# Fitting an antibody to an arginine-rich patch of Cas2

This site posed a mixed chemical problem: charged side chains, including neighbouring arginines, lay among hydrophobic ones on a largely helical surface. An antibody had to cover the greasy patches without stranding the charges. The target was the CRISPR-associated endoribonuclease Cas2 from a Thermoplasmatota archaeon, and the binder was an Fv. All structures and binding effects were computational predictions, with nothing measured experimentally.

Target sequence: MYVVVVYDADSHEREIIRAILMRRLHWIQNSVFAGEVTQVAAKDLRDSLTKFVQESKVTFWMFDRKPDTFQIGTQDDEESIFM

Starting Fv: VH: EVQLVESGGGLVQPGGSLRLSCAASGFTISSYDIHWVRQAPGKGLEWVAVIYLSVGRTAYADSVKGRFTISADTSKNTAYLQMNSLRAEDTAVYYCARDNSSTLAGFDYWGQGTLVTVSS VL: DIQMTQSPSSLSASVGDRVTITCRASQDISDFLAWYQQKPGKAPKLLIYSASSLQSGVPSRFSGSGSGTDFTLTISSLQPEDFATYYCQQVLKPPYTFGQGTKVEIK

Structure prediction before any mutation:
């Protein structure tokens, strides 16, 4: 399956959310991660985020396969994940 | 049985290069994070590098950034650490370790280590 | 980078003693902390994950506590096989730094 995770978080919870997502999903842009995962891995991500997220909003968009994607602008900047 | 086995350590001169291998068995590395951790003789543990194999992302300690490259060959279930421009302070036992990123449980399995000695 | 500071650097204790080791992070790491035991010539062994969760196969005399920046590993009744060096590690973000270690020795 393919998942897109989008979040709106304060600075403390944002760091935790990034730390969890960056291990399993590709960084797309600020507050957006996406990638191919198994059903088990998707559940593990949801369980991990549920454990630590108290005040933020995190939305999982789940698809049977990767949707057609078109991106305008940007360069990859892996270092920004940790900022 | 989950197992990690390091190989490729040895004696090398300063400025030289060496490639370490971390052969995994009992699990498929592509769903895990693989780390390298080193320990200089009589010293503590120093984290060196990670590869997040689910996405192919890497990160390095500042002390090795630009000189070391972590990589993997999933068809061989093996991770690698390419070490270039070696210095005396790189002398250490090098461990590879697994991190189950789904559970965030720390490094639950480690190899036995391989010794790298950088000396004239 | 997140610095991890252990205290004490070493301690001497007798079998049966209660041993406490502390670890302080330079910034809030929530509960993303692991404790390891290492004996001479051996790879480290995971004892505690998520600050307080006991790893499978680890004796119940080991416990972890703390959150945020201050963490504690406790051995309730020290056994002969517990004489080793102990390390904490933050696992929040790279570099995944270790503490300097605490050597537990026979008194």
């Amino acid at each position: 399956m393919y998942v897109v995770v989008v979040y709106d978080a304060d600075s403390h919870e944002r760091e935790i959310i990034r730390a969890i997502l960056m291990r399993r999903l590709h960084w797309i842009q600020n507050s957006v991660f996406a990638g191919e995962v198994t059903q088990v891995a998707a559940k593990d991500l949801r369980d991990s985020l549920t454990k630590f997220v108290q005040e933020s909003k995190v939305t999982f968009w789940m698809f049977d396969r990767k949707p057609d994607t078109f991106q305008i602008g940007t360069q990859d900047d892996e270092e920004s994940i940790f900022m | 049985e989950v197992q990690l086995v390091e190989s490729g350590g040895g004696l090398v001169q300063p400025g030289g290069s060496l490639r370490l291998s971390c052969a995994a068995s009992g699990f498929t590395i592509s769903s895990y994070d693989i780390h390298w951790v080193r320990q200089a003789p009589g010293k503590g543990l120093e984290w060196v590098a990670v590869i997040y194999l689910s996405v192919g992302r890497t990160a390095y300690a500042d002390s090795v950034k630009g000189r070391f490259t972590i990589s993997a060959d999933t068809s061989k279930n093996t991770a690698y650490l390419q070490m270039n421009s070696l210095r005396a302070e790189d002398t250490a036992v090098y461990y590879c370790a697994r991190d189950n990123s789904s559970t965030l449980a720390g490094f639950d399995y480690w190899g036995q280590g391989t010794l790298v000695t950088v000396s004239s | 980078d997140i610095q991890m500071t252990q205290s004490p650097s070493s301690l001497s204790a007798s079998v049966g003693d209660r041993v406490t080791i502390t670890c302080r992070a330079s910034q809030d790491i929530s509960d993303f902390l692991a404790w390891y035991q290492q004996k001479p010539g051996k790879a480290p062994k995971l004892l505690i994950y998520s600050a307080s969760s006991l790893q499978s196969g680890v004796p119940s005399r080991f416990s972890g506590s703390g959150s945020g920046t201050d963490f504690t590993l406790t051995i309730s009744s020290l056994q002969p096989e517990d004489f080793a060096t102990y390390y904490c590690q933050q696992v929040l973000k790279p570099p995944y730094t270790f503490g300097q270690g605490t050597k537990v020795e026979i008194k």

Numbering runs sequentially along each chain. Antibody residues are labelled heavy-chain or light-chain, and unlabelled residues are the target's. Each variant was built on and compared with the baseline, the best design up to that point.

## Heavy-chain Arg57 to Ala

Heavy-chain Arg57, in CDR-H2, hydrogen-bonded to the backbone of Met22 and Leu25 and lay against Met22 and Ile81. With alanine there, the complex was predicted to form less readily. Alanine made no lasting contact, and losing those hydrogen bonds probably explained the cost.

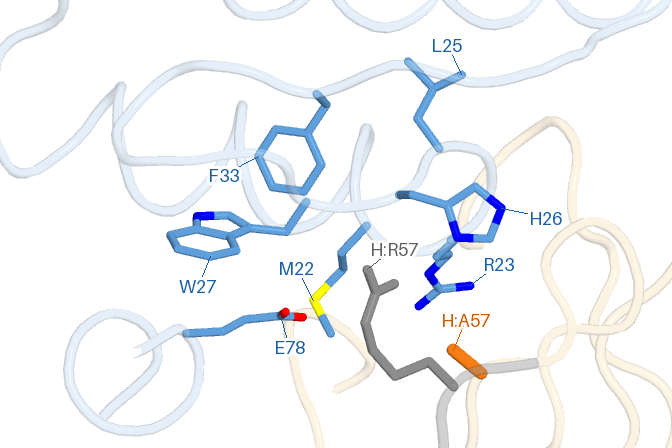
Heavy-chain Arg57 to Ala near Met22 and Leu25, with the old side chain gray, the new one orange and target residues blue. Only one of the repeated predictions is pictured each time, with dashes for its possible hydrogen bonds; the text follows the consensus of the predictions, so the two can differ.

## Heavy-chain Val55 to Lys; light-chain Ser50 to Tyr and Tyr96 to Trp

Heavy-chain Val55 rested against Leu25 and His26, while light-chain Ser50 grazed Lys51 and light-chain Tyr96 grazed Arg23. Predicted affinity fell sharply. The lysine reached Glu78 and the backbone of Met22 and Leu25, the tyrosine met Lys51 and Phe52, and the tryptophan met Arg23. However, heavy-chain Arg57 lost its bond to Leu25, perhaps through competition with the lysine.

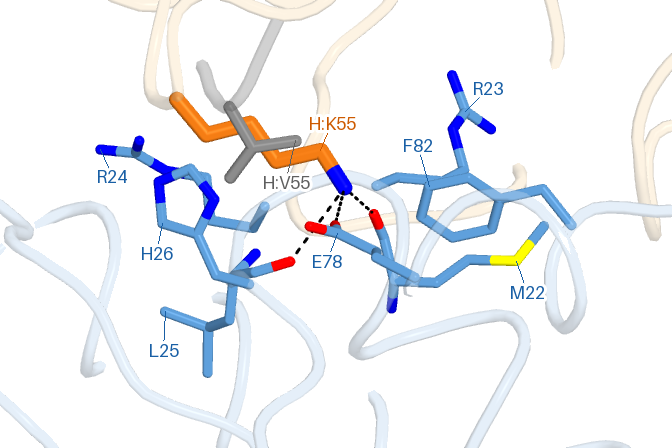
Heavy-chain Val55 to Lys, with Met22, Leu25, His26 and Glu78.

## Light-chain Leu92 to Gln

Light-chain Leu92, in CDR-L3, leaned on Ile16. The glutamine variant came out near parity in predicted affinity, and the baseline stood. Glutamine only skimmed Glu15, Ala19 and Arg23, but light-chain Ser30 took up contact with Ile16, possibly compensating.

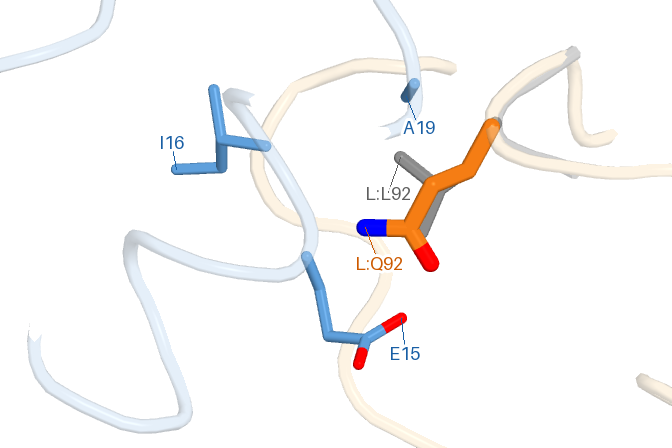
Light-chain Leu92 to Gln beside Glu15, Ile16 and Ala19.

## Heavy-chain Ser54 to Tyr

Heavy-chain Ser54 touched and hydrogen-bonded to Arg24. Given tyrosine, the model expected essentially unaltered binding, so the mutation was not kept. The ring lay against Arg24 without the hydrogen bond, apparently an even trade.

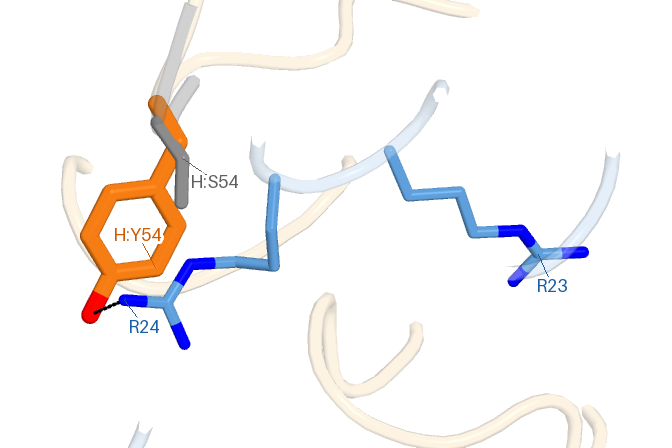
Heavy-chain Ser54 to Tyr beside Arg23 and Arg24.

## Heavy-chain Asn100 to Ser; light-chain Lys93 to Ile

Heavy-chain Asn100 had no stable contact, and light-chain Lys93 formed a salt bridge with Glu15. This form was predicted to grip more tightly and became the baseline. The isoleucine covered Glu15, Ile16 and Ala19, while the serine brushed Arg24. The pose shifted, and heavy-chain Asp33 gained a salt bridge to Arg24. Covering the helix may have outweighed the lost ion pair at Glu15, though neither mutation was tested alone.

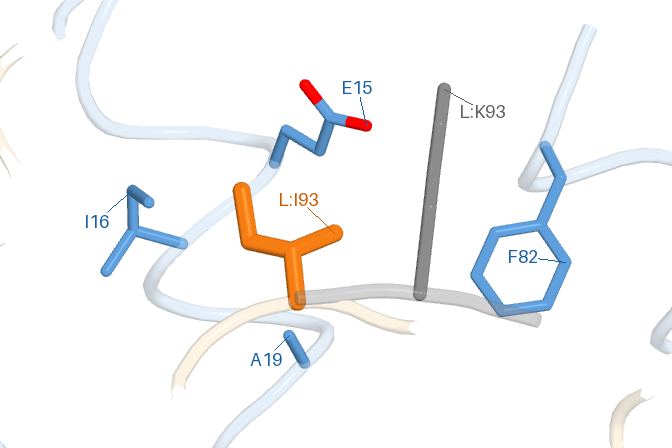
Light-chain Lys93 to Ile, with Glu15, Ile16 and Ala19.

## Heavy-chain Val55 to Trp and Arg57 to His; light-chain Tyr96 to Gly

Heavy-chain Val55 now touched Arg24, Leu25 and His26, heavy-chain Arg57 had added a salt bridge with Glu78 to its backbone bonds, and light-chain Tyr96 still grazed Arg23. The mutated complex was predicted to form far less readily. Tryptophan extended to Met22, but glycine held nothing, and histidine kept neither the backbone bonds nor the salt bridge, plausibly because it was too short.

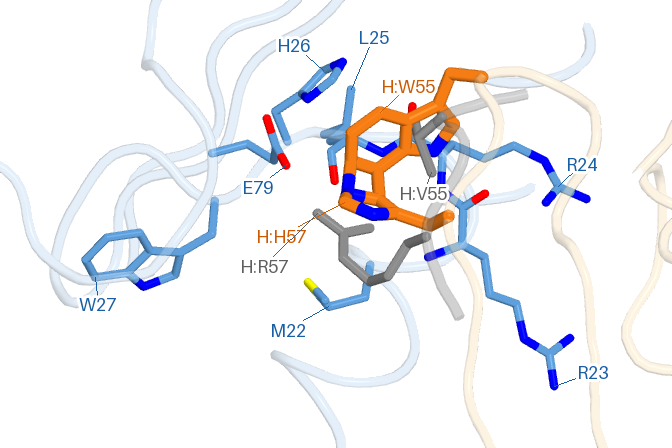
Heavy-chain Val55 to Trp and Arg57 to His along Met22 through Trp27.

## Heavy-chain Tyr52 to Asp; light-chain Ile93 to Ser

Heavy-chain Tyr52 lay across Met22 and Arg23, and light-chain Ile93 across Glu15, Ile16 and Ala19. Computed affinity dropped steeply. The pose shifted, with aspartate only skimming Arg23 and Arg24 and serine skimming Ala19. The acid formed no salt bridge despite the nearby arginines, so two hydrophobic contacts seemed to have been surrendered for little.

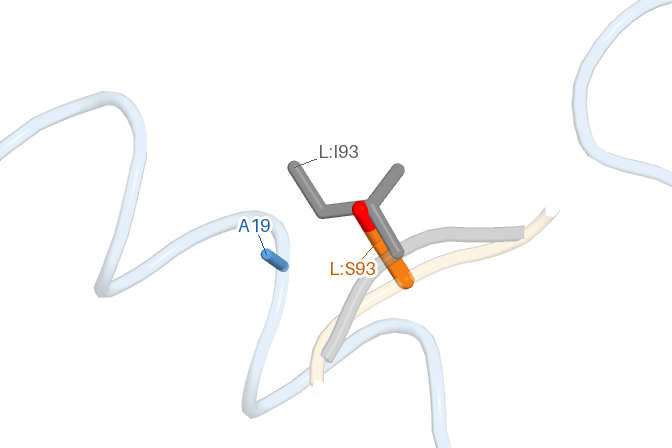
Light-chain Ile93 to Ser near Ala19, with the old binder laid onto the new pose.

## Heavy-chain Arg57 to Lys and Ser102 to Ile; light-chain Ile93 to Ser

Heavy-chain Arg57 held the target backbone and Glu78, heavy-chain Ser102 brushed Arg24 and Asp44, and light-chain Ile93 covered the helix around Ile16. The variant showed a loss of predicted affinity. Lysine kept the backbone bonds but released Glu78, and the new serine again scarcely reached Ala19. These losses apparently outweighed the new isoleucine's contacts with Ile20, Arg23, Asp44 and Leu45.

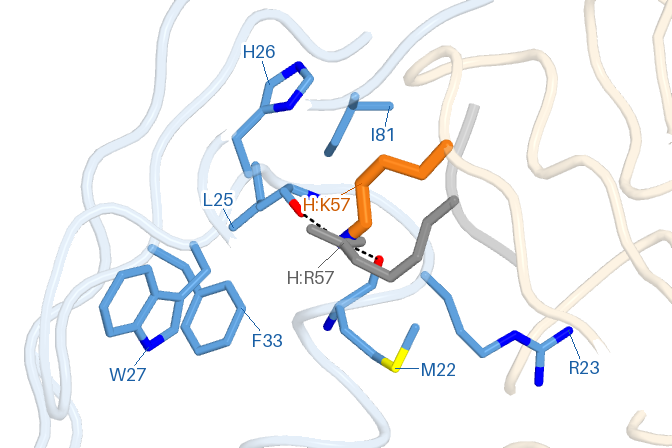
Heavy-chain Arg57 to Lys, with Met22, Leu25 and Trp27.

## Light-chain Ser50 to Ile and Tyr96 to Leu

Light-chain Ser50 had no persistent contact, and light-chain Tyr96 lightly touched Arg23. Given these mutations, the model expected diminished binding. Isoleucine reached Phe52 and leucine engaged nothing, while the pose shifted and light-chain Asp31 lost its salt bridge with Lys51. The tyrosine may have supported the binding loops more than its faint contact suggested.

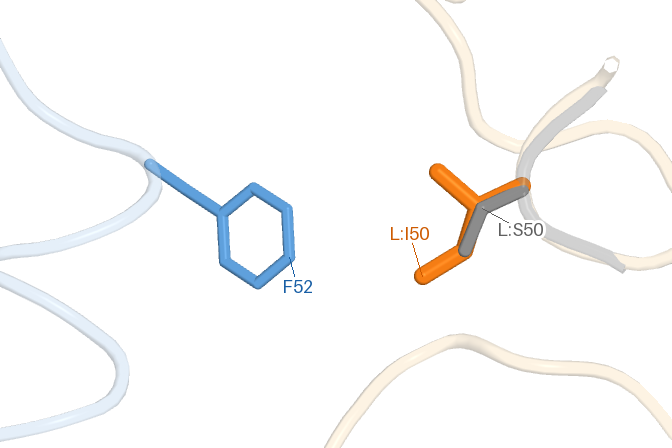
Light-chain Ser50 to Ile near Phe52, with the old binder laid onto the new pose.

## Heavy-chain Val55 to Phe and Ser102 to Gly; light-chain Pro94 to Thr

Heavy-chain Val55 sat against Arg24, Leu25 and His26, heavy-chain Ser102 brushed Arg24 and Asp44, and light-chain Pro94 touched Met22. This form was predicted to grip far less tightly. Phenylalanine added Arg23, glycine remained marginal and threonine lost Met22. Heavy-chain Ser54 also lost a bond to the Arg23 backbone. These changes hardly explained so large a drop; crowding or looser loops may have contributed.

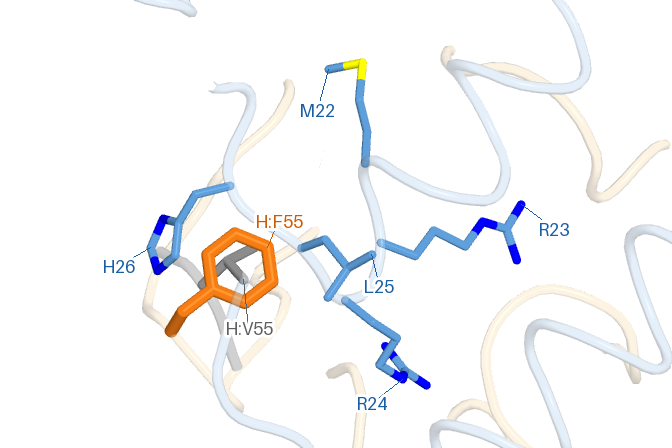
Heavy-chain Val55 to Phe along Met22 through His26.

## Light-chain Phe32 to Val

Light-chain Phe32, in CDR-L1, pressed against Ser48, Lys51 and Phe52. With valine, the complex was predicted to form more readily, and this became the baseline. Valine kept only Phe52, while heavy-chain Thr103 gained a hydrogen bond to Asp44. Removing the ring perhaps let the antibody settle more comfortably against that helix.

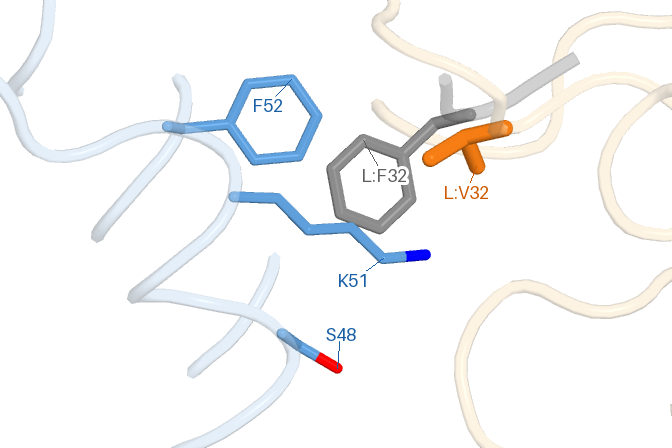
Light-chain Phe32 to Val beside Ser48, Lys51 and Phe52.

## Heavy-chain Arg57 to Gln and Thr103 to Ile; light-chain Asp28 to Tyr

Heavy-chain Arg57 still held the target backbone and Glu78, heavy-chain Thr103 touched Arg23 and hydrogen-bonded to Asp44, and light-chain Asp28 grazed Phe52. Predicted affinity rose, and all three mutations entered the baseline. Glutamine gave up Glu78 but bonded to the backbone of Met22, Leu25 and Trp27, as suits an amide that both donates and accepts. Isoleucine nestled among Arg23, Arg24, Asp44 and Leu45, keeping its backbone bond to Asp44, and tyrosine settled against Phe52. Any of them could have contributed.

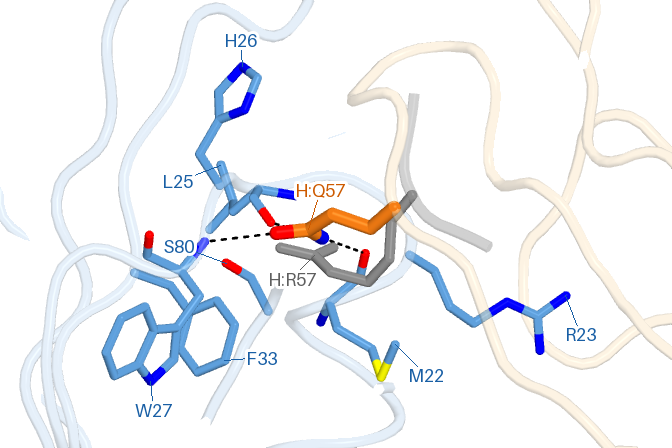
Heavy-chain Arg57 to Gln, with Met22, Leu25 and Trp27.

## Heavy-chain Ser100 to Ile

Heavy-chain Ser100, in CDR-H3, just brushed Arg24. The isoleucine variant sat near parity in predicted affinity and was set aside. It made no lasting contact, suggesting that this position contributed little.

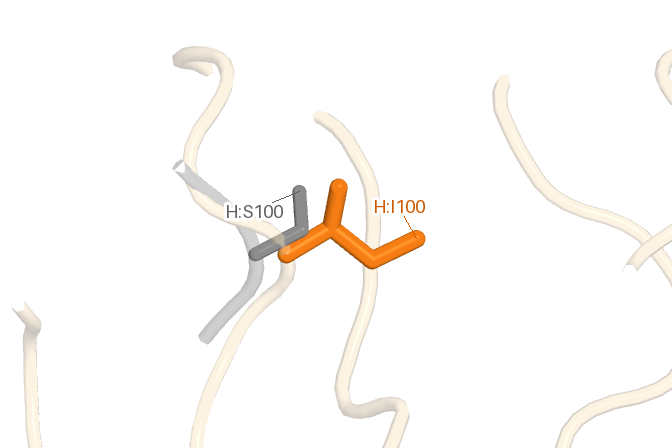
Heavy-chain Ser100 to Ile, with no target residue close enough to draw.

## Heavy-chain Asp33 to Trp and Thr58 to Trp; light-chain Leu92 to Val

Heavy-chain Asp33 formed salt bridges with Arg23 and Arg24, heavy-chain Thr58 grazed Met22, and light-chain Leu92 touched Ile16, Ile20 and Phe52. The model expected diminished binding from this combination. Heavy-chain Trp33 met Met22, Arg23 and Phe82, the other tryptophan skimmed Ser80 and Phe82, and valine lost Ile20. The salt bridges disappeared, as did the bonds from heavy-chain Gln57 to Met22 and Leu25, probably costing more than the added packing returned.

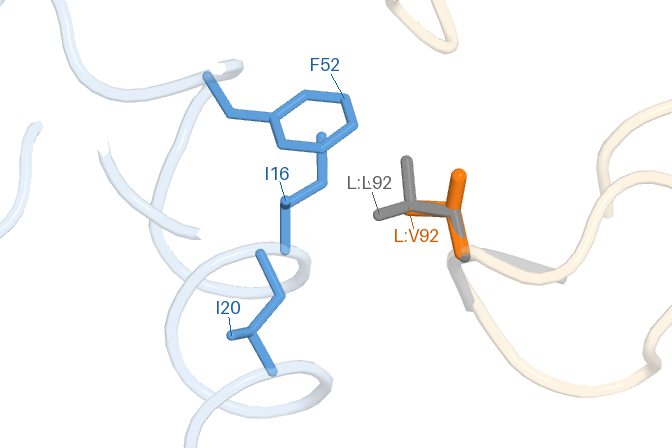
Light-chain Leu92 to Val beside Ile16, Ile20 and Phe52.

## Heavy-chain Ser100 to Asp; light-chain Ser30 to Asn

Heavy-chain Ser100 brushed Arg24, and light-chain Ser30 lay against Lys51 and Phe52. This form was predicted to grip about as tightly, leaving the baseline unchanged. Aspartate stayed peripheral, and asparagine added a hydrogen bond to the Lys51 backbone, perhaps worth little more than the water it displaced.

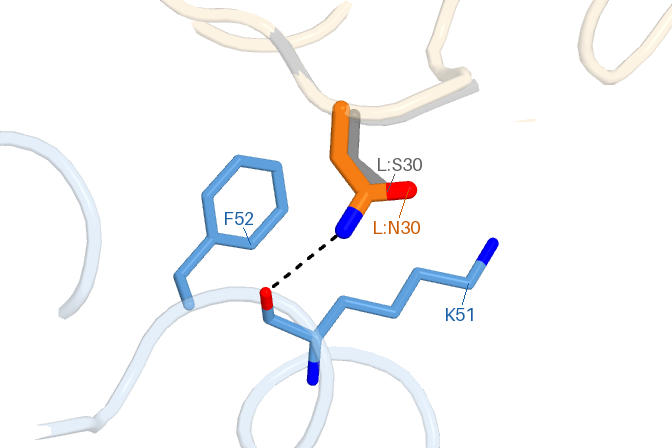
Light-chain Ser30 to Asn beside Lys51 and Phe52.

## Heavy-chain Ile103 to Ser and Leu104 to Ile; light-chain Ile93 to Ser

Heavy-chain Ile103 sat among Arg23, Arg24, Asp44 and Leu45, heavy-chain Leu104 touched Ile20 and Ser48, and light-chain Ile93 covered Glu15 and Ile16. After these mutations, the complex was predicted to form less readily. Heavy-chain Ser103 retained only Asp44, heavy-chain Ile104 lost contact, and light-chain Ser93 merely skimmed Ile16 and Ala19. Reduced hydrophobic packing was the likely cause.

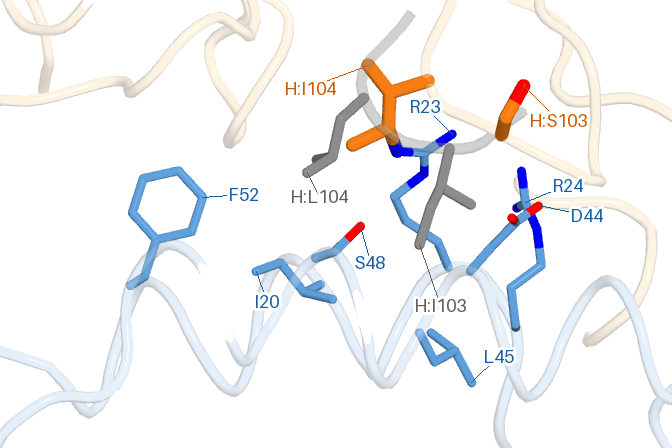
Heavy-chain Ile103 to Ser and Leu104 to Ile, with Ile20, Arg23, Asp44 and Leu45.

## What this target wanted

The best design carried heavy-chain Gln57, Ser100 and Ile103 with light-chain Tyr28, Val32 and Ile93. It was predicted to bind far better than the start, with a confidently modelled interface.

Final Fv: VH: EVQLVESGGGLVQPGGSLRLSCAASGFTISSYDIHWVRQAPGKGLEWVAVIYLSVGQTAYADSVKGRFTISADTSKNTAYLQMNSLRAEDTAVYYCARDSSSILAGFDYWGQGTLVTVSS VL: DIQMTQSPSSLSASVGDRVTITCRASQYISDVLAWYQQKPGKAPKLLIYSASSLQSGVPSRFSGSGSGTDFTLTISSLQPEDFATYYCQQVLIPPYTFGQGTKVEIK

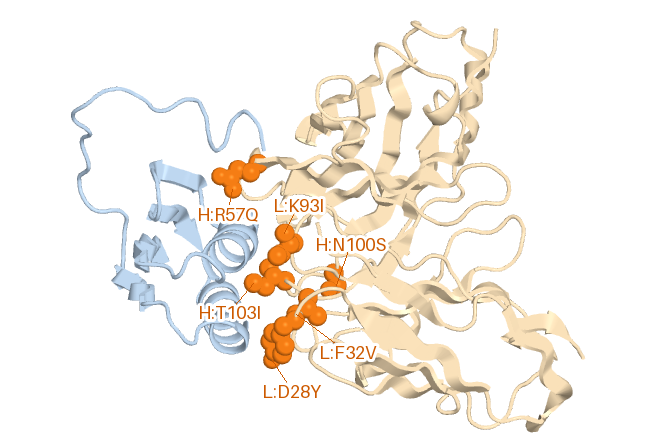
The final complex, with the target pale blue, the binder pale orange and side chains that differ from the start as orange spheres.

The predictions favored acids at heavy-chain Asp33 and Asp99 facing the arginines, an aromatic at heavy-chain Tyr52 over Met22, and a long polar side chain such as heavy-chain Gln57 reaching the backbone around Leu25. Around these, they favored aliphatic contacts from heavy-chain Ile103 and Leu104 and light-chain Ile93. Near Phe52, compact light-chain Val32 was preferred to phenylalanine, with light-chain Tyr28 alongside and light-chain Asp31 pairing with Lys51. Heavy-chain positions 54 and 100 and light-chain position 92 tolerated some change.

The predictions discouraged enlarging heavy-chain Val55, replacing light-chain Tyr96 and shrinking light-chain Ile93 to serine, although each was only tried alongside other mutations. Extra contacts were no guarantee of better predicted binding, especially when they came at the expense of the arginine salt bridges or the backbone hydrogen bonds.